# A nanobody against Amycolatopsis quinol monooxygenase, swap by swap

The target is quinol monooxygenase from Amycolatopsis: MTVAQIAYIRPKAGKEAEVEQLLRGLVDAARQEEGTLLYLLNKREDEFVFYEMFADLDALKVHSGNDALRGLVARADELLEGGITVDKVSYIDGAGRFN

The starting binder is a nanobody (VHH) of 126 residues: DVQLVESGGGLVQAGGSLRVSCAASGRTDDILLVGWFRQAPGKEREFVAAIFLISEVTYYADSVKGRFTISRDSAKNTVYLQMNSLKPEDTAVYYCAAVESGRRFTLKRPDTYDYWGQGTQVTVSS

Predicted structure:
Amino acid sequence: MTVAQIAYIRPKAGKEAEVEQLLRGLVDAARQEEGTLLYLLNKREDEFVFYEMFADLDALKVHSGNDALRGLVARADELLEGGITVDKVSYIDGAGRFN
Amino acid sequence: DVQLVESGGGLVQAGGSLRVSCAASGRTDDILLVGWFRQAPGKEREFVAAIFLISEVTYYADSVKGRFTISRDSAKNTVYLQMNSLKPEDTAVYYCAAVESGRRFTLKRPDTYDYWGQGTQVTVSS
Repeated sequence: MTVAQIAYIRPKAGKEAEVEQLLRGLVDAARQEEGTLLYLLNKREDEFVFYEMFADLDALKVHSGNDALRGLVARADELLEGGITVDKVSYIDGAGRFN
Repeated sequence: DVQLVESGGGLVQAGGSLRVSCAASGRTDDILLVGWFRQAPGKEREFVAAIFLISEVTYYADSVKGRFTISRDSAKNTVYLQMNSLKPEDTAVYYCAAVESGRRFTLKRPDTYDYWGQGTQVTVSS
């Protein structure tokens, strides 16, 4: 069963560039994960937003254990305003084209 | 409306082992993760360990790595903390706490946890 979630990450003032670099590292790790179907890094005013899809629960477990993500979670108090938000959502349907 | 109840605390000799439990009831479907904190007299609550309930990814404070193991039994809605090689400095009230999905959190900060148990006393004698 496909697993979907949305994550929100707000850097502390002065940490924006460092946080973006770390989040790009998460995307790099996701590129190596066969079960990570979608991992989109987006930004609004003062917050980064991930749209994430995984092939199944095992794929989520692999992603959740990767070193880049574990590193970010470990440093959240240092780098982030208030921490991380993860919204669990139910996948219904989707379409995508990437070149 | 989530309720968390700790159990399994007690007195144990240094070098010994103890397992504490955190049983969850109520609207538990929305819980993202469970963490254990501890508080010694005159000290602030400190992070011990956490587990994300679905992925089962775990995190530990440096002071307990290699000695403590957090795990869960999804059939019983229960999270365990197995504490081995206990030291007198592990003496504290141990609290379990939970973060709801969609809430902003930082694993190590108690003020980001939405629900708390009453605590269970662990005393390690020398």

The site has a helical side, from target L57 to D77, and a strand side, where a loop at E81 to G83 leads into the strand from I84 to K88. The binder's CDR2 lies against the helices, while CDR1 touches the strand. CDR3 pairs with that strand backbone to backbone and also reaches the helical residues V73, A76 and D77 of the target. Numbering is sequential along each chain and follows no antibody scheme.

All structures here are computed, and each change in binding reflects how a structure prediction model rates that variant's interface, with nothing measured. Each mutant carries one swap and is compared with the incumbent, the best design so far.

## CDR3 along the strand and helix

The first mutant changes F to V at position 105, and predicted target binding is diminished. In the starting design, binder F105 rests against target I84 and shares a backbone hydrogen bond with it. Valine gives up that packing and bonds to the backbone of target V86 instead. Binder L32 and S101 lose their contacts with target V86, and binder S55 leaves target K61. The ring may help to seat the loop in its proper register, and F105 stays.

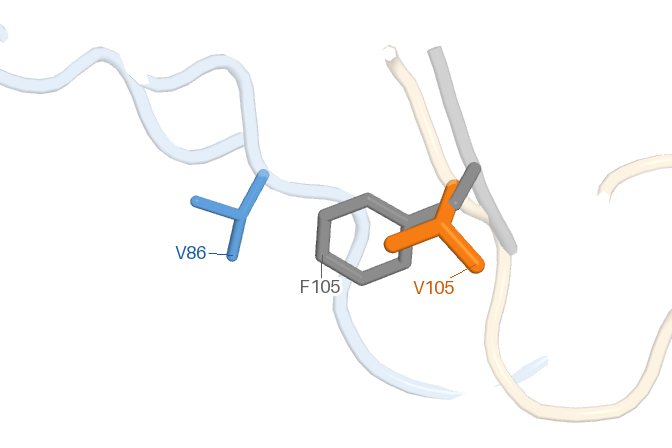
F to V at position 105 near target V86, with the old binder laid onto the new pose, the old side chain in gray, the new one in orange and target residues in blue. In every panel, a dashed line is a polar contact in that particular model; the text goes by what most predictions agree on, which may be fewer bonds.

Swapping R to K at position 109 is expected to leave the nanobody an equally good binder. Lysine, like arginine, lies against target D77 and forms a salt bridge with it, so either cation seems to serve. Nearby contacts shuffle, with gains at target K88 and L60 and losses at L57 and A76. The starting design remains the incumbent.

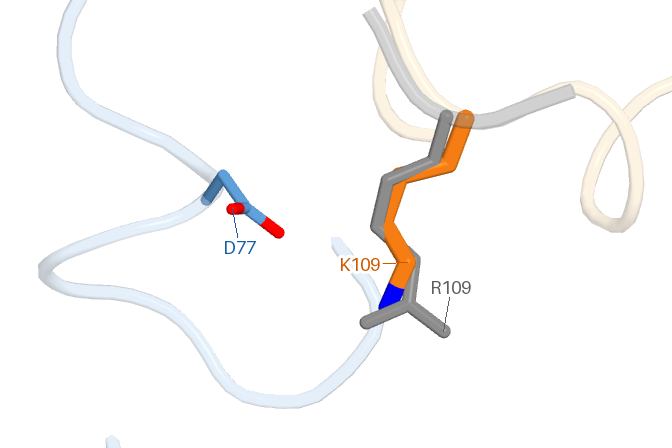
R to K at position 109, beside target D77.

Changing F to L at position 105 produces far weaker predicted binding. The model cannot place this mutant on the target with confidence, so there are no trustworthy new contacts to compare with the old ones at target I84. Leucine is hydrophobic too, which suggests that greasiness alone cannot replace the size and flat shape of phenylalanine.

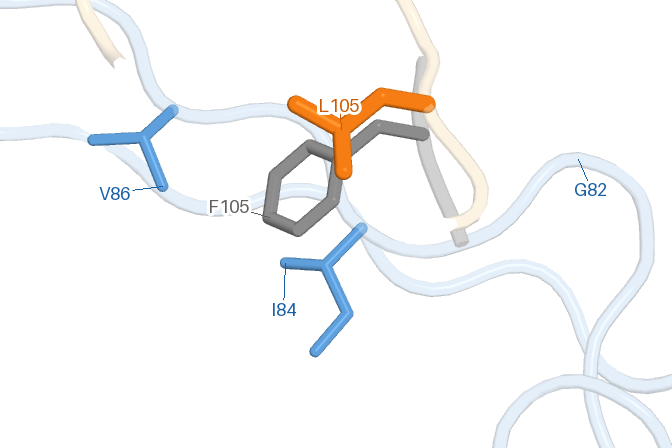
F to L at position 105, with target G82, I84 and V86.

## CDR2 and CDR1 around target L60 and K88

Against the target, the variant with S to T at position 55 is predicted to perform on par with the incumbent. Serine touches target K61, and threonine, with its extra methyl group, also reaches L60 and S64 on the same helix. The wider contact brings no clear benefit, so serine is kept.

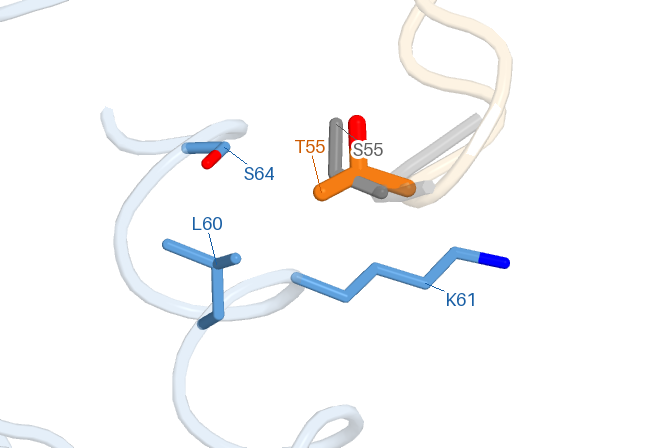
S to T at position 55, with target L60, K61 and S64.

When you change L to V at position 32, modelled affinity for the target falls. This CDR1 leucine lies against target V86, whereas the shorter valine touches target K88 instead. Trading a contact between nonpolar side chains for one with a flexible lysine is probably a poor exchange, and the swap is dropped.

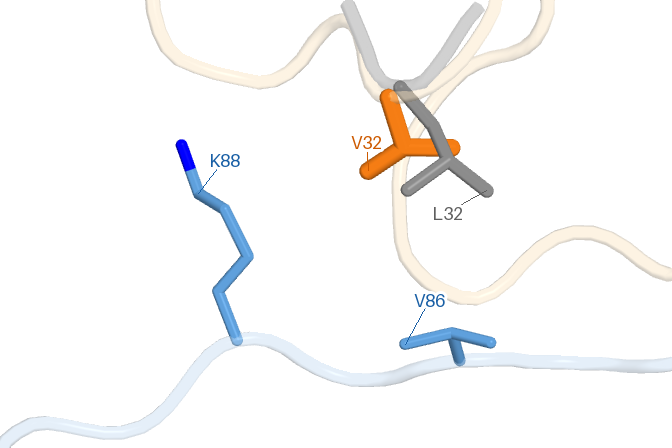
L to V at position 32, with target V86 and K88.

The next mutant changes I to E at position 54, and predicted target binding is enhanced. Isoleucine touches only target L57. Glutamate keeps that contact, adds target L60 and forms a salt bridge with target K88. Its methylene groups can lie against the leucines while its carboxylate meets the lysine, a likely reason for the gain.

Around it, binder L32 picks up target K88, binder S55 picks up target L60, and binder E56 pairs with target K61. Binder S101 loses its bond to target V86, and binder T106 leaves target A76. The E54 design becomes the incumbent.

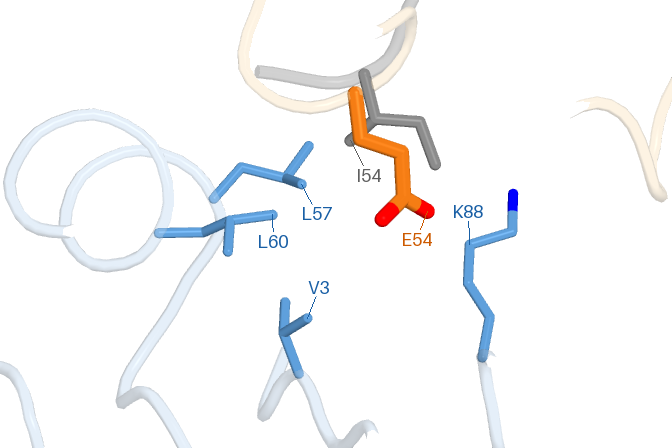
I to E at position 54, with target V3, L57, L60 and K88.

## Helix contacts at target D77 and S64

Swapping T to Q at position 106 leaves an equally good binder in the prediction. Threonine rests on target D77. The longer glutamine also reaches target G82 and G83 and hydrogen-bonds to the backbone of target L80. The cost of ordering a flexible polar side chain may cancel what it gains, and T106 stays.

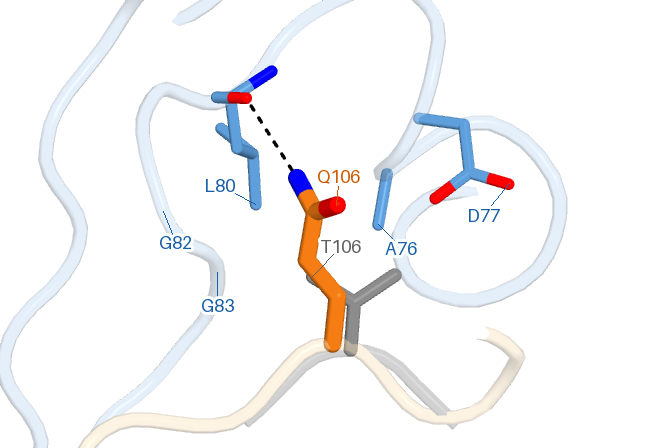
T to Q at position 106, with target A76, D77, L80, G82 and G83.

What V to A at position 57 produces is essentially unaltered computed binding. Binder V57 sits against target S64, which alanine only grazes. That contact appears to contribute little, and the incumbent is unchanged.

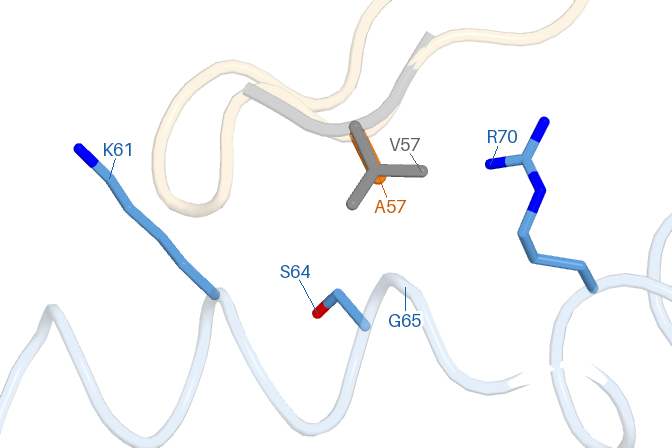
V to A at position 57, with target K61, S64, G65 and R70.

## The backbone pairing at target V86

The variant with G to P at position 102 is predicted to perform far worse than the incumbent. Binder G102 shares a backbone hydrogen bond with target V86. Proline, which has no amide hydrogen and restricts the backbone, loses that bond and presses against target D87. Binder S101 regains a bond to target V86, while the salt bridge from binder E56 to target K61 disappears. Disrupted strand pairing looks like a plausible cause.

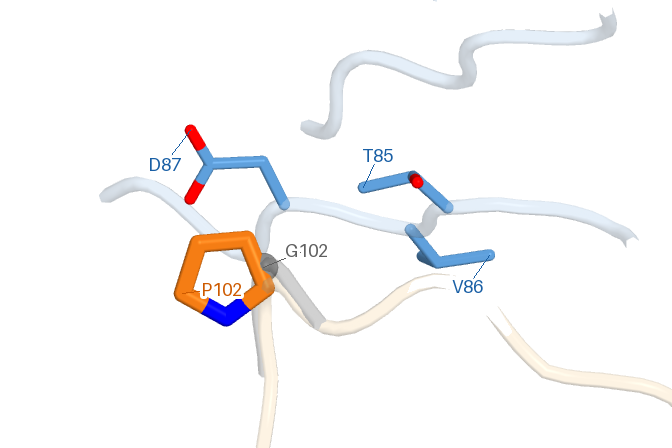
G to P at position 102, with target T85, V86 and D87.

When you change G to M at position 102, predicted affinity falls sharply. Methionine keeps the backbone bond to target V86, so losing that bond cannot explain both results. Like proline, it puts a side chain against target D87, and binder E56 again parts from target K61. The position may need glycine's small size or its unusual backbone freedom, and G102 is retained.

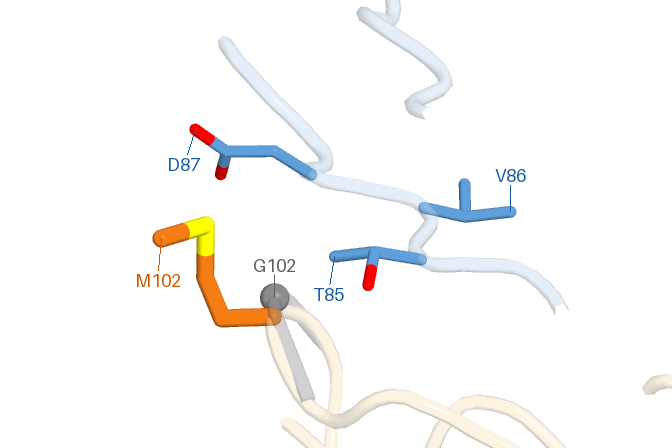
G to M at position 102, with target T85, V86 and D87.

## Beside the target lysines K61 and K88

In the mutant with S to Q at position 55, predicted target binding is preserved. Glutamine keeps serine's contacts with target L60 and K61 and adds packing and a hydrogen bond at target S64. Binder E56 loses its salt bridge to target K61. Position 55 seems tolerant of neutral polar side chains of different lengths, and serine stays.

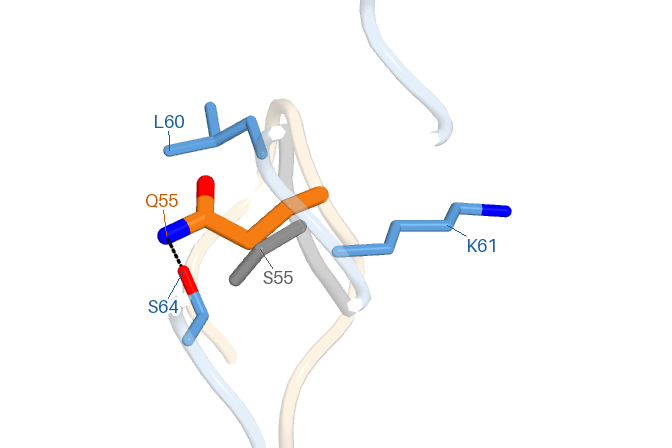
S to Q at position 55, with target L60, K61 and S64.

Swapping S to K at position 101 is expected to make the nanobody a weaker binder. Serine touches target K88 and hydrogen-bonds to its backbone. Lysine still touches K88 but loses the bond, and binder L32 comes away from that same target residue. The missing bond and a positive charge beside another lysine could both contribute.

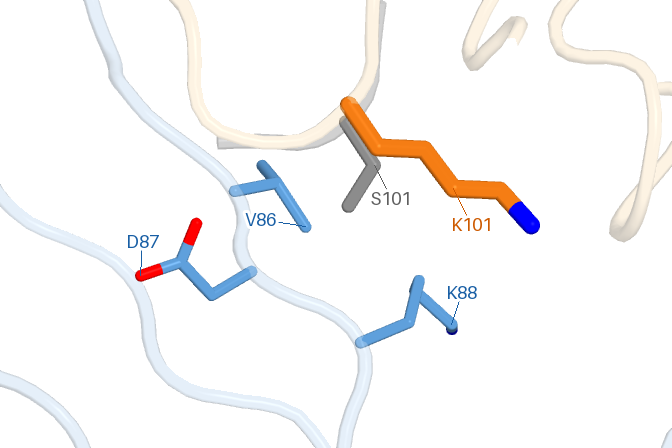
S to K at position 101, with target V86, D87 and K88.

## From the target's R70 helix across to I84

Changing T to D at position 106 produces about the same modelled binding. Aspartate stays against target D77 and adds a hydrogen bond to its backbone. Binder F105 gains contact with target V86, while binder E56 loses target K61. Even an acid next to an acid is tolerated, which suggests that this position asks little of its side chain. The swap is not carried forward.

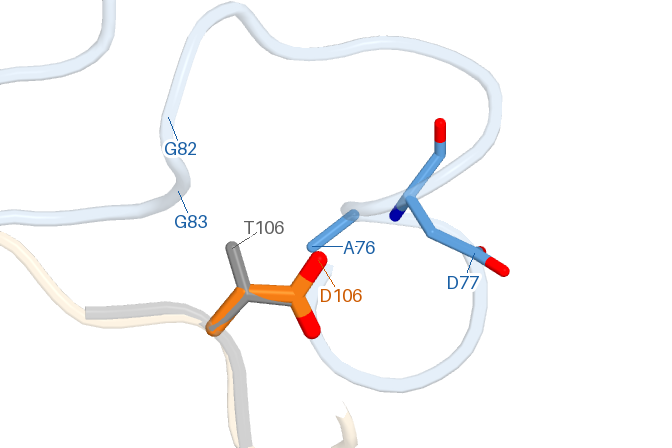
T to D at position 106, with target A76, D77, G82 and G83.

Against the target, the variant with F to R at position 105 is predicted to perform far worse than the incumbent. Arginine retains the backbone pairing and packing with target I84 and even adds a hydrogen bond there. Binder S101 and G102 gain bonds to the strand, although binder E56 loses its salt bridge. These contacts do not explain so large a drop. One possibility is the cost of stripping water from a charged group where a nonpolar ring normally sits.

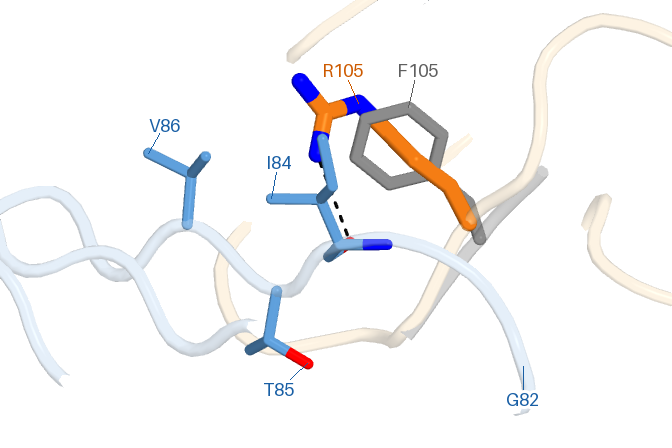
F to R at position 105, with target G82, I84, T85 and V86.

When you change Y to E at position 59, computed affinity falls steeply. The CDR2 tyrosine lies across target R70 and V73. Glutamate forms a salt bridge with R70 but gives up that packing. Binder L107 also loses target V73, and binder E56 loses target K61. A charge pair is apparently no substitute for covering this nonpolar part of the helix.

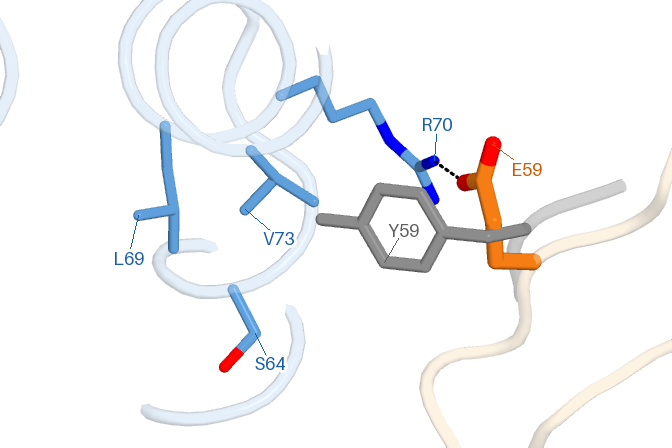
Y to E at position 59, with target S64, L69, R70 and V73.

The next mutant changes R to Q at position 104, and predicted target binding is enhanced. Arginine forms a salt bridge with target E47 but also sits close to the like charge of target R10. Glutamine has neither interaction. It keeps the packing against target G82 and G83, and its hydrogen bond goes to the backbone of target E81 instead of G83.

Relief from repulsion may outweigh the lost salt bridge. Binder T106 also regains target A76, while binder E56 loses target K61, so that pairing looks dispensable. This design, carrying E54 and Q104, becomes the incumbent.

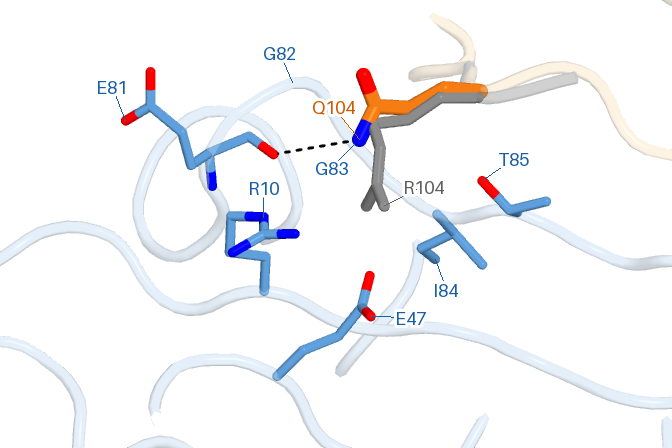
R to Q at position 104, with target R10, E47 and E81 through T85.

Swapping F to V at position 105, now in the new incumbent, leaves a weaker binder in the prediction. This time valine keeps the backbone bond to target I84, yet the side-chain packing there is lost again. New hydrogen bonds from binder S101 to target D87 and from binder T106 to target G83 do not make up the difference. A drop in both backgrounds points to the ring itself.

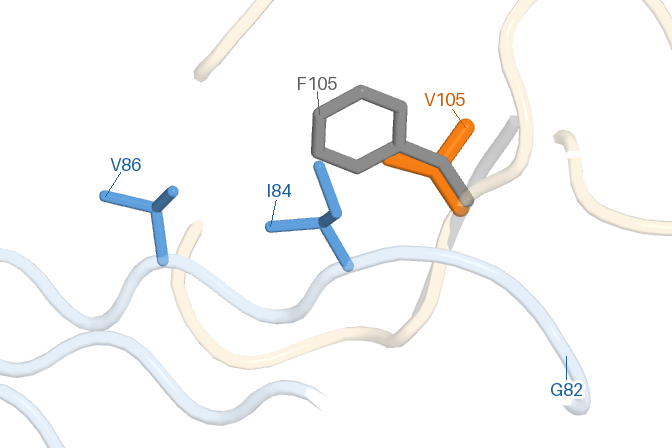
F to V at position 105, with target G82, I84 and V86.

What T to V at position 106 produces is little change in predicted binding. Valine has nearly threonine's shape, with a methyl in place of the hydroxyl. It keeps the contact with target D77 and loses the one with target A76. Neither the hydroxyl nor the lost contact seems important, and the incumbent stands.

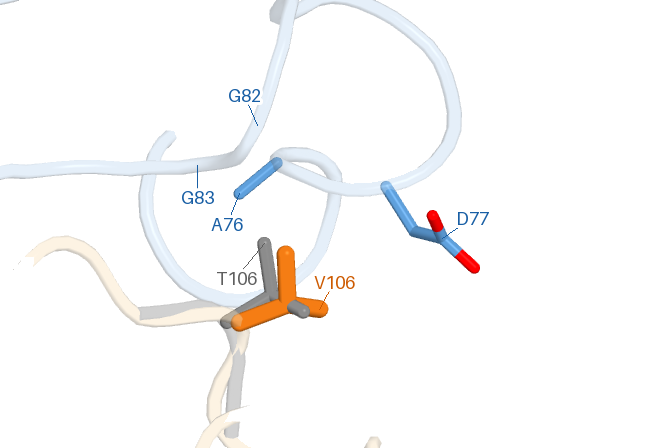
T to V at position 106, with target A76, D77, G82 and G83.

The variant with Y to W at position 59 is predicted to perform worse than the incumbent. Tryptophan covers target R70 and V73 as tyrosine does and extends to target A74, while binder T106 slips off target A76. The contacts give no clear reason for the loss, though the bulkier ring may fit the helix less well. Y59 is kept.

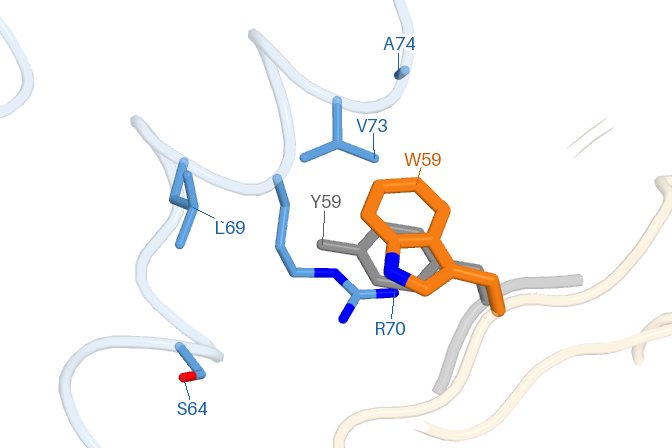
Y to W at position 59, with target S64, L69, R70, V73 and A74.

## The interface as a whole

The best design carries I to E at position 54 and R to Q at position 104. It is predicted to bind far better than the starting nanobody, and its interface is modelled with confidence.

Its sequence is: DVQLVESGGGLVQAGGSLRVSCAASGRTDDILLVGWFRQAPGKEREFVAAIFLESEVTYYADSVKGRFTISRDSAKNTVYLQMNSLKPEDTAVYYCAAVESGRQFTLKRPDTYDYWGQGTQVTVSS

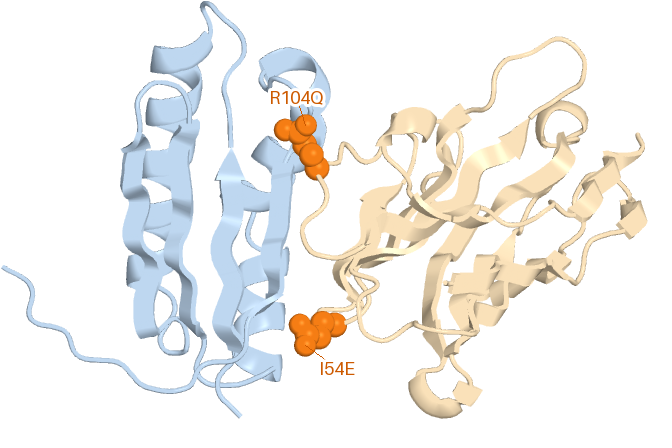
The whole final complex, with the target in pale blue, the binder in pale orange and the changed side chains, E54 and Q104, as orange spheres.

The predictions favor a binder whose CDR3 pairs with the target strand at I84 and V86. That calls for glycine at binder position 102 and phenylalanine at 105, supported by a small hydrogen-bonding serine at 101 and by leucine at 32 reaching target V86. On the helical side, they favor tyrosine at binder position 59, spread over target R70 and V73.

Charge is best matched to its whole neighborhood. The predictions prefer glutamate at binder position 54, within reach of target K88, and neutral glutamine at 104, where arginine comes close to target R10. Binder positions 55, 57, 106 and 109 accept the swaps tried without a clear gain, although only a positive replacement is tested at 109.

The changes to avoid in the binder, by these predictions, are valine, leucine or arginine at 105, proline or methionine at 102, glutamate or tryptophan at 59, lysine at 101 and valine at 32. Extra hydrogen bonds and salt bridges are not expected to repay the loss of a well-fitted aromatic ring.